Researcher: How does a nanobody grip a patch where greasy methionine and leucine side chains lie among charged groups and loop backbone that needs hydrogen-bond partners? The target is a bacterial CGGC domain-containing protein.

Target sequence: MMTKVGIIGCKLRWDMGCPRYSSHVSCFLACMNKKGAFSNLEDPVVVSFCSCNGCPGKGRFEKAEIMKNDLKVDVIMLASCCYKPPKCTNIDQSARDIEEKLKIRVIRGTVTESCGEMSSKK

Starting nanobody: EVQLVESGGGLVQPGGSLRLSCAASGFTFSSFKMSWVRQAPGKGLEWIGRIEPSGTTYYNPSLQSLVTISRDNSKNTLYLQMNSLRAEDTATYYCARPGRKGEDDFYWGQGTTVTVSS

Predicted structure:
Amino acid sequence: MMTKVGIIGCKLRWDMGCPRYSSHVSCFLACMNKKGAFSNLEDPVVVSFCSCNGCPGKGRFEKAEIMKNDLKVDVIMLASCCYKPPKCTNIDQSARDIEEKLKIRVIRGTVTESCGEMSSKK
Amino acid sequence: EVQLVESGGGLVQPGGSLRLSCAASGFTFSSFKMSWVRQAPGKGLEWIGRIEPSGTTYYNPSLQSLVTISRDNSKNTLYLQMNSLRAEDTATYYCARPGRKGEDDFYWGQGTTVTVSS
Repeated sequence: MMTKVGIIGCKLRWDMGCPRYSSHVSCFLACMNKKGAFSNLEDPVVVSFCSCNGCPGKGRFEKAEIMKNDLKVDVIMLASCCYKPPKCTNIDQSARDIEEKLKIRVIRGTVTESCGEMSSKK
Repeated sequence: EVQLVESGGGLVQPGGSLRLSCAASGFTFSSFKMSWVRQAPGKGLEWIGRIEPSGTTYYNPSLQSLVTISRDNSKNTLYLQMNSLRAEDTATYYCARPGRKGEDDFYWGQGTTVTVSS
């Protein structure tokens, strides 16, 4: 069963480029190889990949809303770059807002599993 | 150990010019692309531009007419020339170097502060 994934990354890191080749290759390689946060997903496929519109996270919620409602993604992943120093100041609040208001699973990280605050079962 | 130290900030009048420097050590400077980023008081980070090892530059379109990035590999130094400065250019300016081997980490300097009066 395919898991449709939307990824939202950091605008600053998009503009600075991936350290290798000035591209966003790391998130796609992690998905293809089922590494990091993709390792626990069933047949993950990235169907949308975008950035916010500027610090701190401008437009992120609206992009998540489009991914859920129009593109019908199963899960939204906030890219690991949002959590790397300097960490996006509102990333954890954004994750909570998207999860609670859009009723969709949010995964905090892509190439790594240890990003930010994690949801827990209570 | 990778170190980046920005300098050249200070107080400047509107319409003035300023050249910032970033002294690099602890790595082969000529092999890395370098970026300039700024943060105005109370605002988010804003990318200014990037220079490749070859010397090719890329700029934030909103700033392209005001800034020029250059490098001197013999001095391990990155430069940012700013002209026609405005009050909204008041910010802390940082240089940044990408991480190695595809990691999404950057090394940052401590920043240098530019204040454009009035």

Modeller: Every structure and binding effect here is inferred by computation, not observed. Numbering runs sequentially along each chain, not by an antibody scheme. Initially, binder framework residues V37, L45, W47 and W108 cover target L12, D15, M16 and P86, while the CDR loops reach neighbouring residues. Each step changes the best binder so far, the parent.

Researcher: What does K33F+R50L+G99N+D105E do?

Modeller: Predicted affinity is far lower. In the parent, K33 in CDR1 hydrogen-bonds to target S22, and D105 in CDR3 lies against target K84. Phenylalanine cannot make that hydrogen bond, but the variant has no reliable placement, so the cause is uncertain.

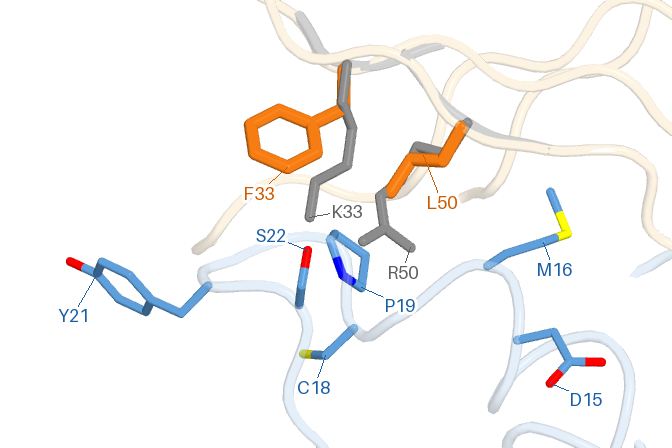
K33F+R50L overlaid on the parent's pose, with old side chains gray, new ones orange and target residues, including D15, M16 and S22, blue. Each close-up shows one of several predicted models, with close polar atoms joined by dashes; the text follows the consensus of the predictions, so the two can differ.

Researcher: And K33W+G102A?

Modeller: Predicted affinity is about unchanged, so the parent stays. W33 trades the bond to target S22 for packing against target M16 and S22, perhaps an even exchange. Binder residue 102 grazes target S26 instead of R20.

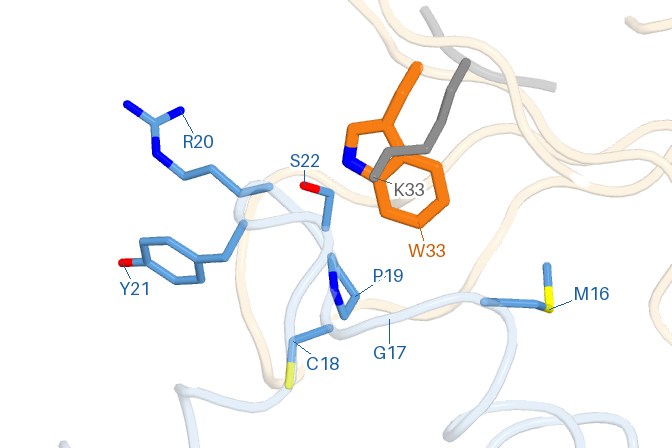
K33W beside target M16, Y21 and S22.

Researcher: How does S35G+G99V+D104Q+F106R fare?

Modeller: The calculation strongly disfavors it. The parent's F106 rests against target R13 and M16, so arginine there might bring like charges together. No dependable pose emerges to separate that from the other changes.

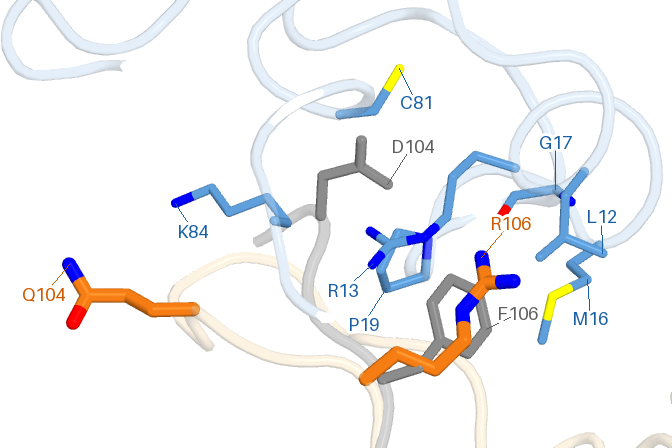
D104Q+F106R overlaid on the parent's pose near target R13, M16 and K84.

Researcher: What about S35G+E52D?

Modeller: It brings a large predicted loss. Binder S35 and E52 only brush target M16 and S22 respectively, and the variant cannot be placed confidently. Such light contacts do not explain the drop.

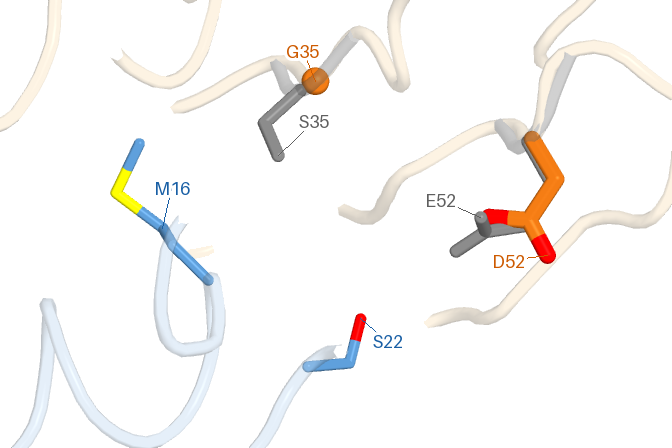
S35G+E52D overlaid on the parent's pose near target M16 and S22.

Researcher: And E52G+E103S?

Modeller: Predicted affinity holds roughly level, and neither change is kept. G52 in CDR2 gives up a faint contact with target S22, while binder S35 settles against target M16. Residue 103, formerly grazing target P19, makes a backbone hydrogen bond to target K84, without net benefit.

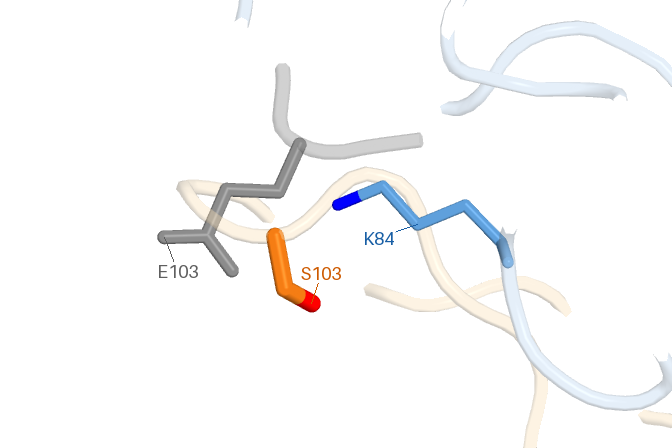
E103S beside target K84.

Researcher: What follows from D104F+D105V?

Modeller: Predicted affinity decreases sharply, leaving no trustworthy pose. Both CDR3 aspartates sit by target K84 in the parent, so hydrophobic replacements may forfeit a useful charge attraction.

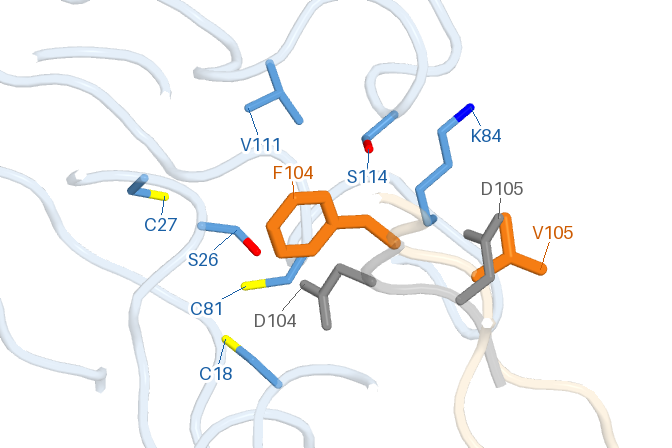
D104F+D105V with target C81, K84 and V111.

Researcher: Suppose the step is S35D+D104E.

Modeller: That is less likely to bind, by the model, and its placement is unclear. E104 retains the negative charge, but D35 introduces one beside target M16, where shedding its water could be costly.

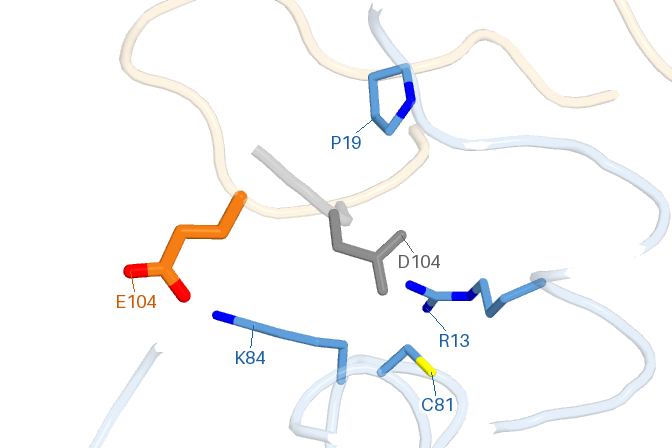
D104E overlaid on the parent's pose near target P19 and K84.

Researcher: And S35A+R50H+P98T+D104V?

Modeller: Predicted affinity is much lower. The step removes the binder proline lying against target P19 and an acid near target K84. Either could matter, but the new contacts are unresolved.

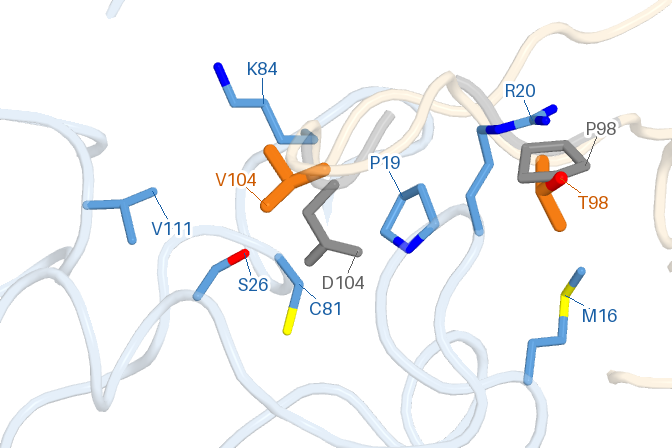
D104V+P98T with target M16, P19 and K84.

Researcher: What does S35K+E52G give?

Modeller: A large predicted loss, with no settled pose. E52G is tolerated alongside E103S, so suspicion falls on K35, probably too long and charged for the space beside target M16.

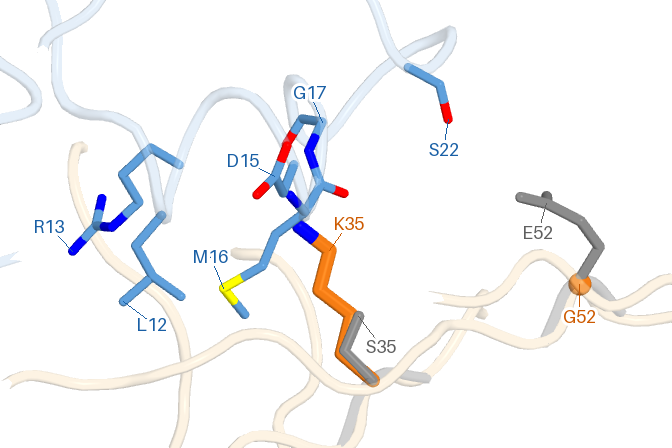
S35K+E52G overlaid on the parent's pose near target M16 and S22.

Researcher: How about A96N+D104K?

Modeller: It is heavily disfavored by the calculation. A polar amide replaces the binder methyl skimming target M16, and the charge near target K84 turns positive. Both are plausible mismatches, though the resulting geometry is uncertain.

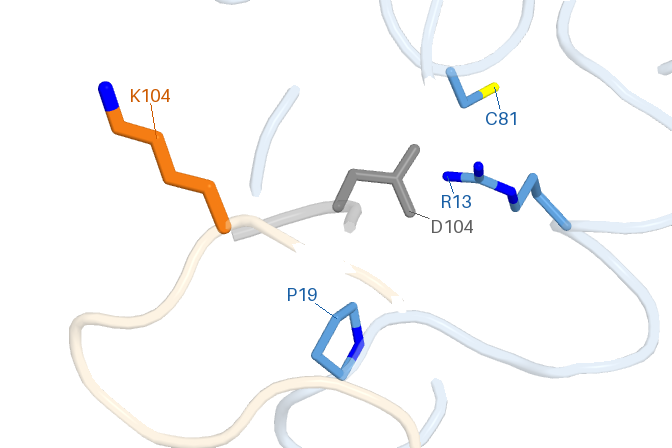
D104K overlaid on the parent's pose near target R13 and P19.

Researcher: And R50L+D104L+D105E+F106V?

Modeller: Predicted affinity decreases steeply. Valine lacks the broad ring that covers target R13 and M16, and leucine removes an acid near target K84. Without a credible pose, no single change takes the blame.

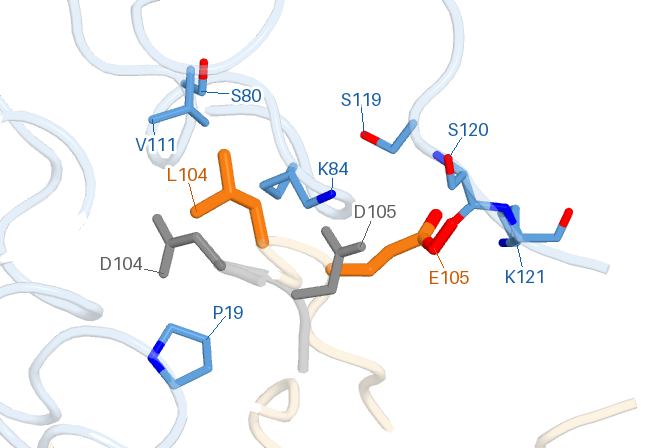
D104L+D105E with target P19, K84 and V111.

Researcher: What happens with S35I+G102E?

Modeller: Predicted affinity is lower. Small binder residues that skim target M16 and R20 become bulkier, which may crowd the interface or restrict CDR3. The variant's own contacts remain unclear.

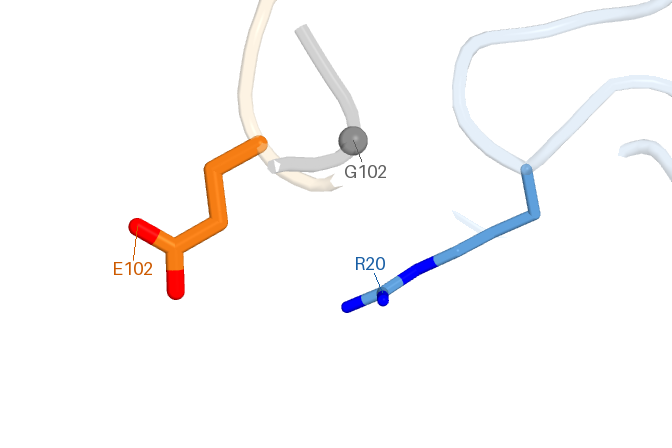
G102E beside target R20.

Researcher: And R50V+G99F?

Modeller: By the model, it is far less likely to bind, and no firm pose appears. Binder R50 lightly touches target D15, M16 and S22, and G99 brushes target P19. Losing charge or loop flexibility might be responsible.

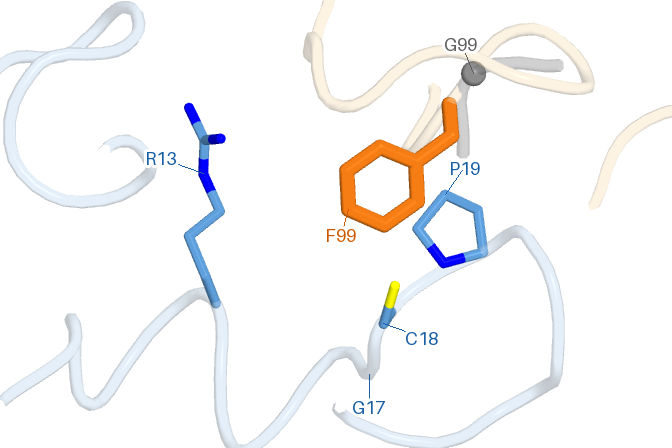
G99F with target G17, C18 and P19.

Researcher: What about G102A+F106Y?

Modeller: This is a large predicted gain, and it becomes the parent. Y106 keeps the ring's packing against target R13 and M16, adds target K84, and hydrogen-bonds to the backbone of target G17. Residue 102 leaves target R20, meets target V111 and makes a backbone hydrogen bond to K84. Binder K33 switches from target S22 to the backbone of C18 and Y21.

Tyrosine plausibly suits this spot by offering both a nonpolar face and a hydroxyl for exposed backbone. G102A brings no gain alongside K33W, which points toward F106Y, though neither change is isolated.

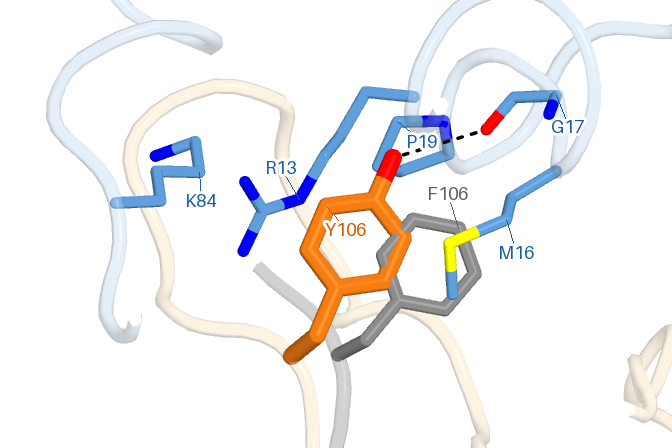
F106Y among target R13, M16, G17 and K84.

Researcher: On that parent, what does K33W+E103G do?

Modeller: Predicted affinity is far lower. W33 leans on target S22 but loses the bonds to the backbone of target C18 and Y21. Residue 103 keeps its backbone bond to target K84, yet binder R50 releases target D15 and M16, and binder A102 releases target V111. Lost bonds and a looser CDR3 could both contribute.

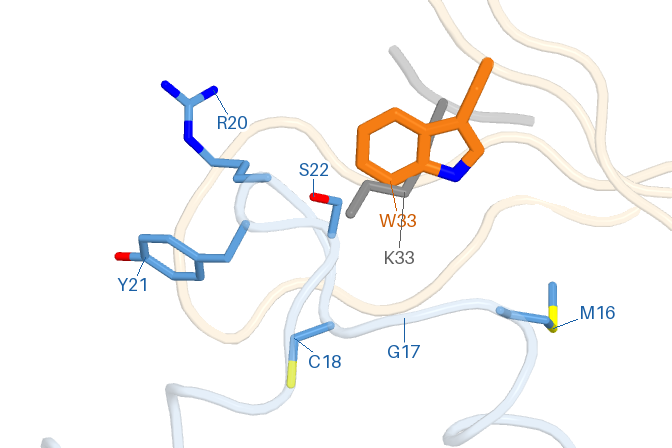
K33W near target C18, Y21 and S22.

Researcher: And E52G+P53F?

Modeller: The calculation disfavors it. Neither CDR2 position holds a consistent target contact before or after. Binder K33 reverts from the backbone of target C18 and Y21 to S22, suggesting an indirect effect.

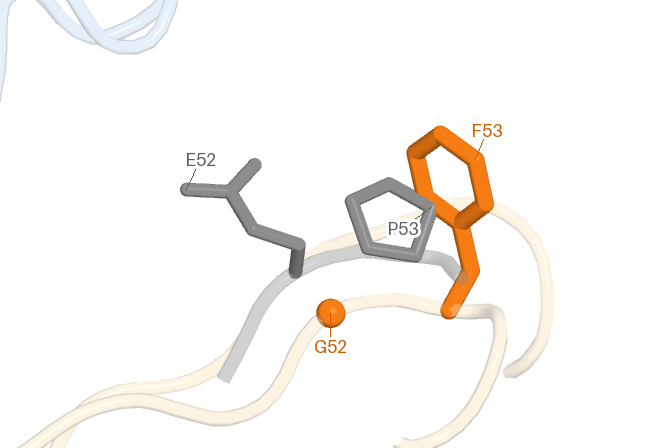
E52G+P53F, with no target residue close enough to draw.

Researcher: How does S31V+K33W+T56S+P98A fare?

Modeller: Predicted affinity increases, and all these changes pass into the parent. W33 exchanges lysine's bonds to the target backbone for packing against target G17, Y21 and S22, while residue 98 shifts from target P19 to G17. Positions 31 and 56 still make no lasting contact. Binder R100 gains a backbone-to-backbone hydrogen bond with target R20, and binder D105 a salt bridge with target K84. Binder R50, A102 and E103 lose contacts with target M16, V111 and K84 respectively.

K33W thus accompanies a tie, a loss and a gain, so its value may depend on context. Removing proline might let CDR3 resettle around the ring.

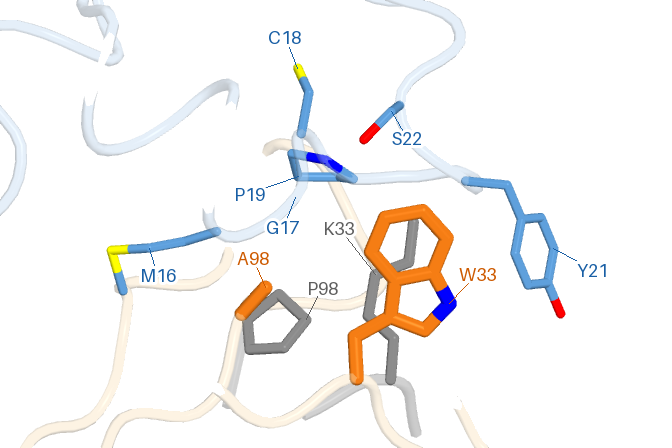
K33W+P98A near target G17, P19, Y21 and S22.

Researcher: What about A98I+R100K+K101G+E103R?

Modeller: It gives a predicted loss. K100 keeps the backbone pairing with target R20 but lacks arginine's hydrogen bond to target Y21, a possible cause. I98 adds packing against target M16, while position 101 only grazes the target and 103 still has no stable contact.

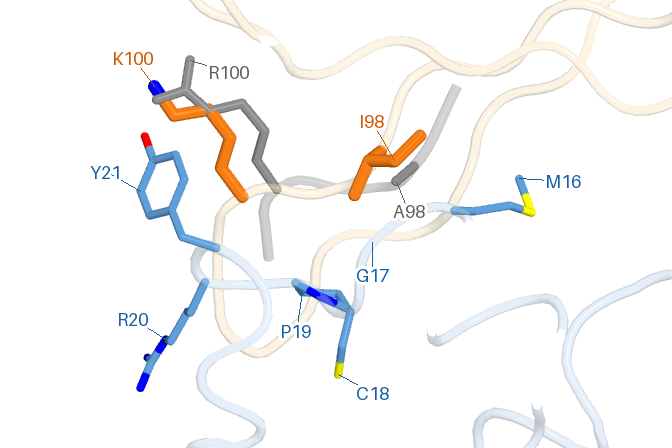
R100K+A98I near target M16, R20 and Y21.

Researcher: And R100F+K101W?

Modeller: Predicted affinity decreases greatly, with no reliable pose. Phenylalanine cannot replace arginine's bond to target Y21, and tryptophan adds bulk where binder K101 merely skims target P19. Either might unsettle the loop.

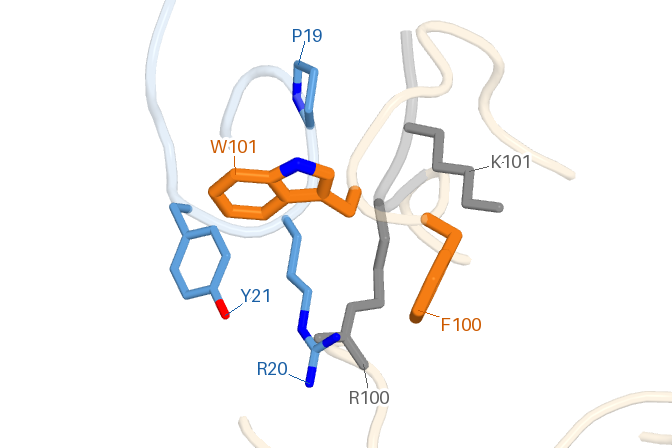
R100F+K101W with target P19, R20 and Y21.

Researcher: Which design comes out best overall?

Modeller: The one carrying S31V+K33W+T56S+P98A+G102A+F106Y. Its predicted affinity is far higher than the starting design's, and its interface is modelled with moderate confidence.

Final nanobody: EVQLVESGGGLVQPGGSLRLSCAASGFTFSVFWMSWVRQAPGKGLEWIGRIEPSGSTYYNPSLQSLVTISRDNSKNTLYLQMNSLRAEDTATYYCARAGRKAEDDYYWGQGTTVTVSS

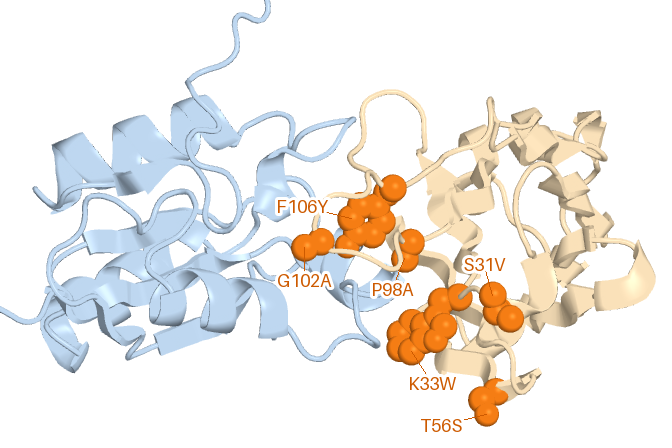
The whole final complex, with the target pale blue, the binder pale orange and side chains that differ from the start as orange spheres.

Researcher: So what does this target want from a binder?

Modeller: The predictions favor hydrophobic cover for target L12 and M16, supplied by framework V37, L45, W47 and W108. At binder 106 they favor an aromatic ring with a hydroxyl, able to pack against target R13, M16 and K84 while bonding to the backbone of G17. Polar anchors surround this core: binder D105 pairs with target K84, binder R100 bonds to target R20 and Y21, and binder R50 reaches the backbone of target D15. Tryptophan at 33, over target G17, Y21 and S22, is favored in a combination that includes alanine at 98.

The calculations disfavor every step that replaces binder S35, R50, G99, R100, D104 or D105, or removes the ring at 106. Those changes all come with others, so individual blame is uncertain. Still, the predictions favor keeping serine beside target M16, keeping aspartates near target K84, and avoiding bulky hydrophobic replacements for the charged residues of CDR3.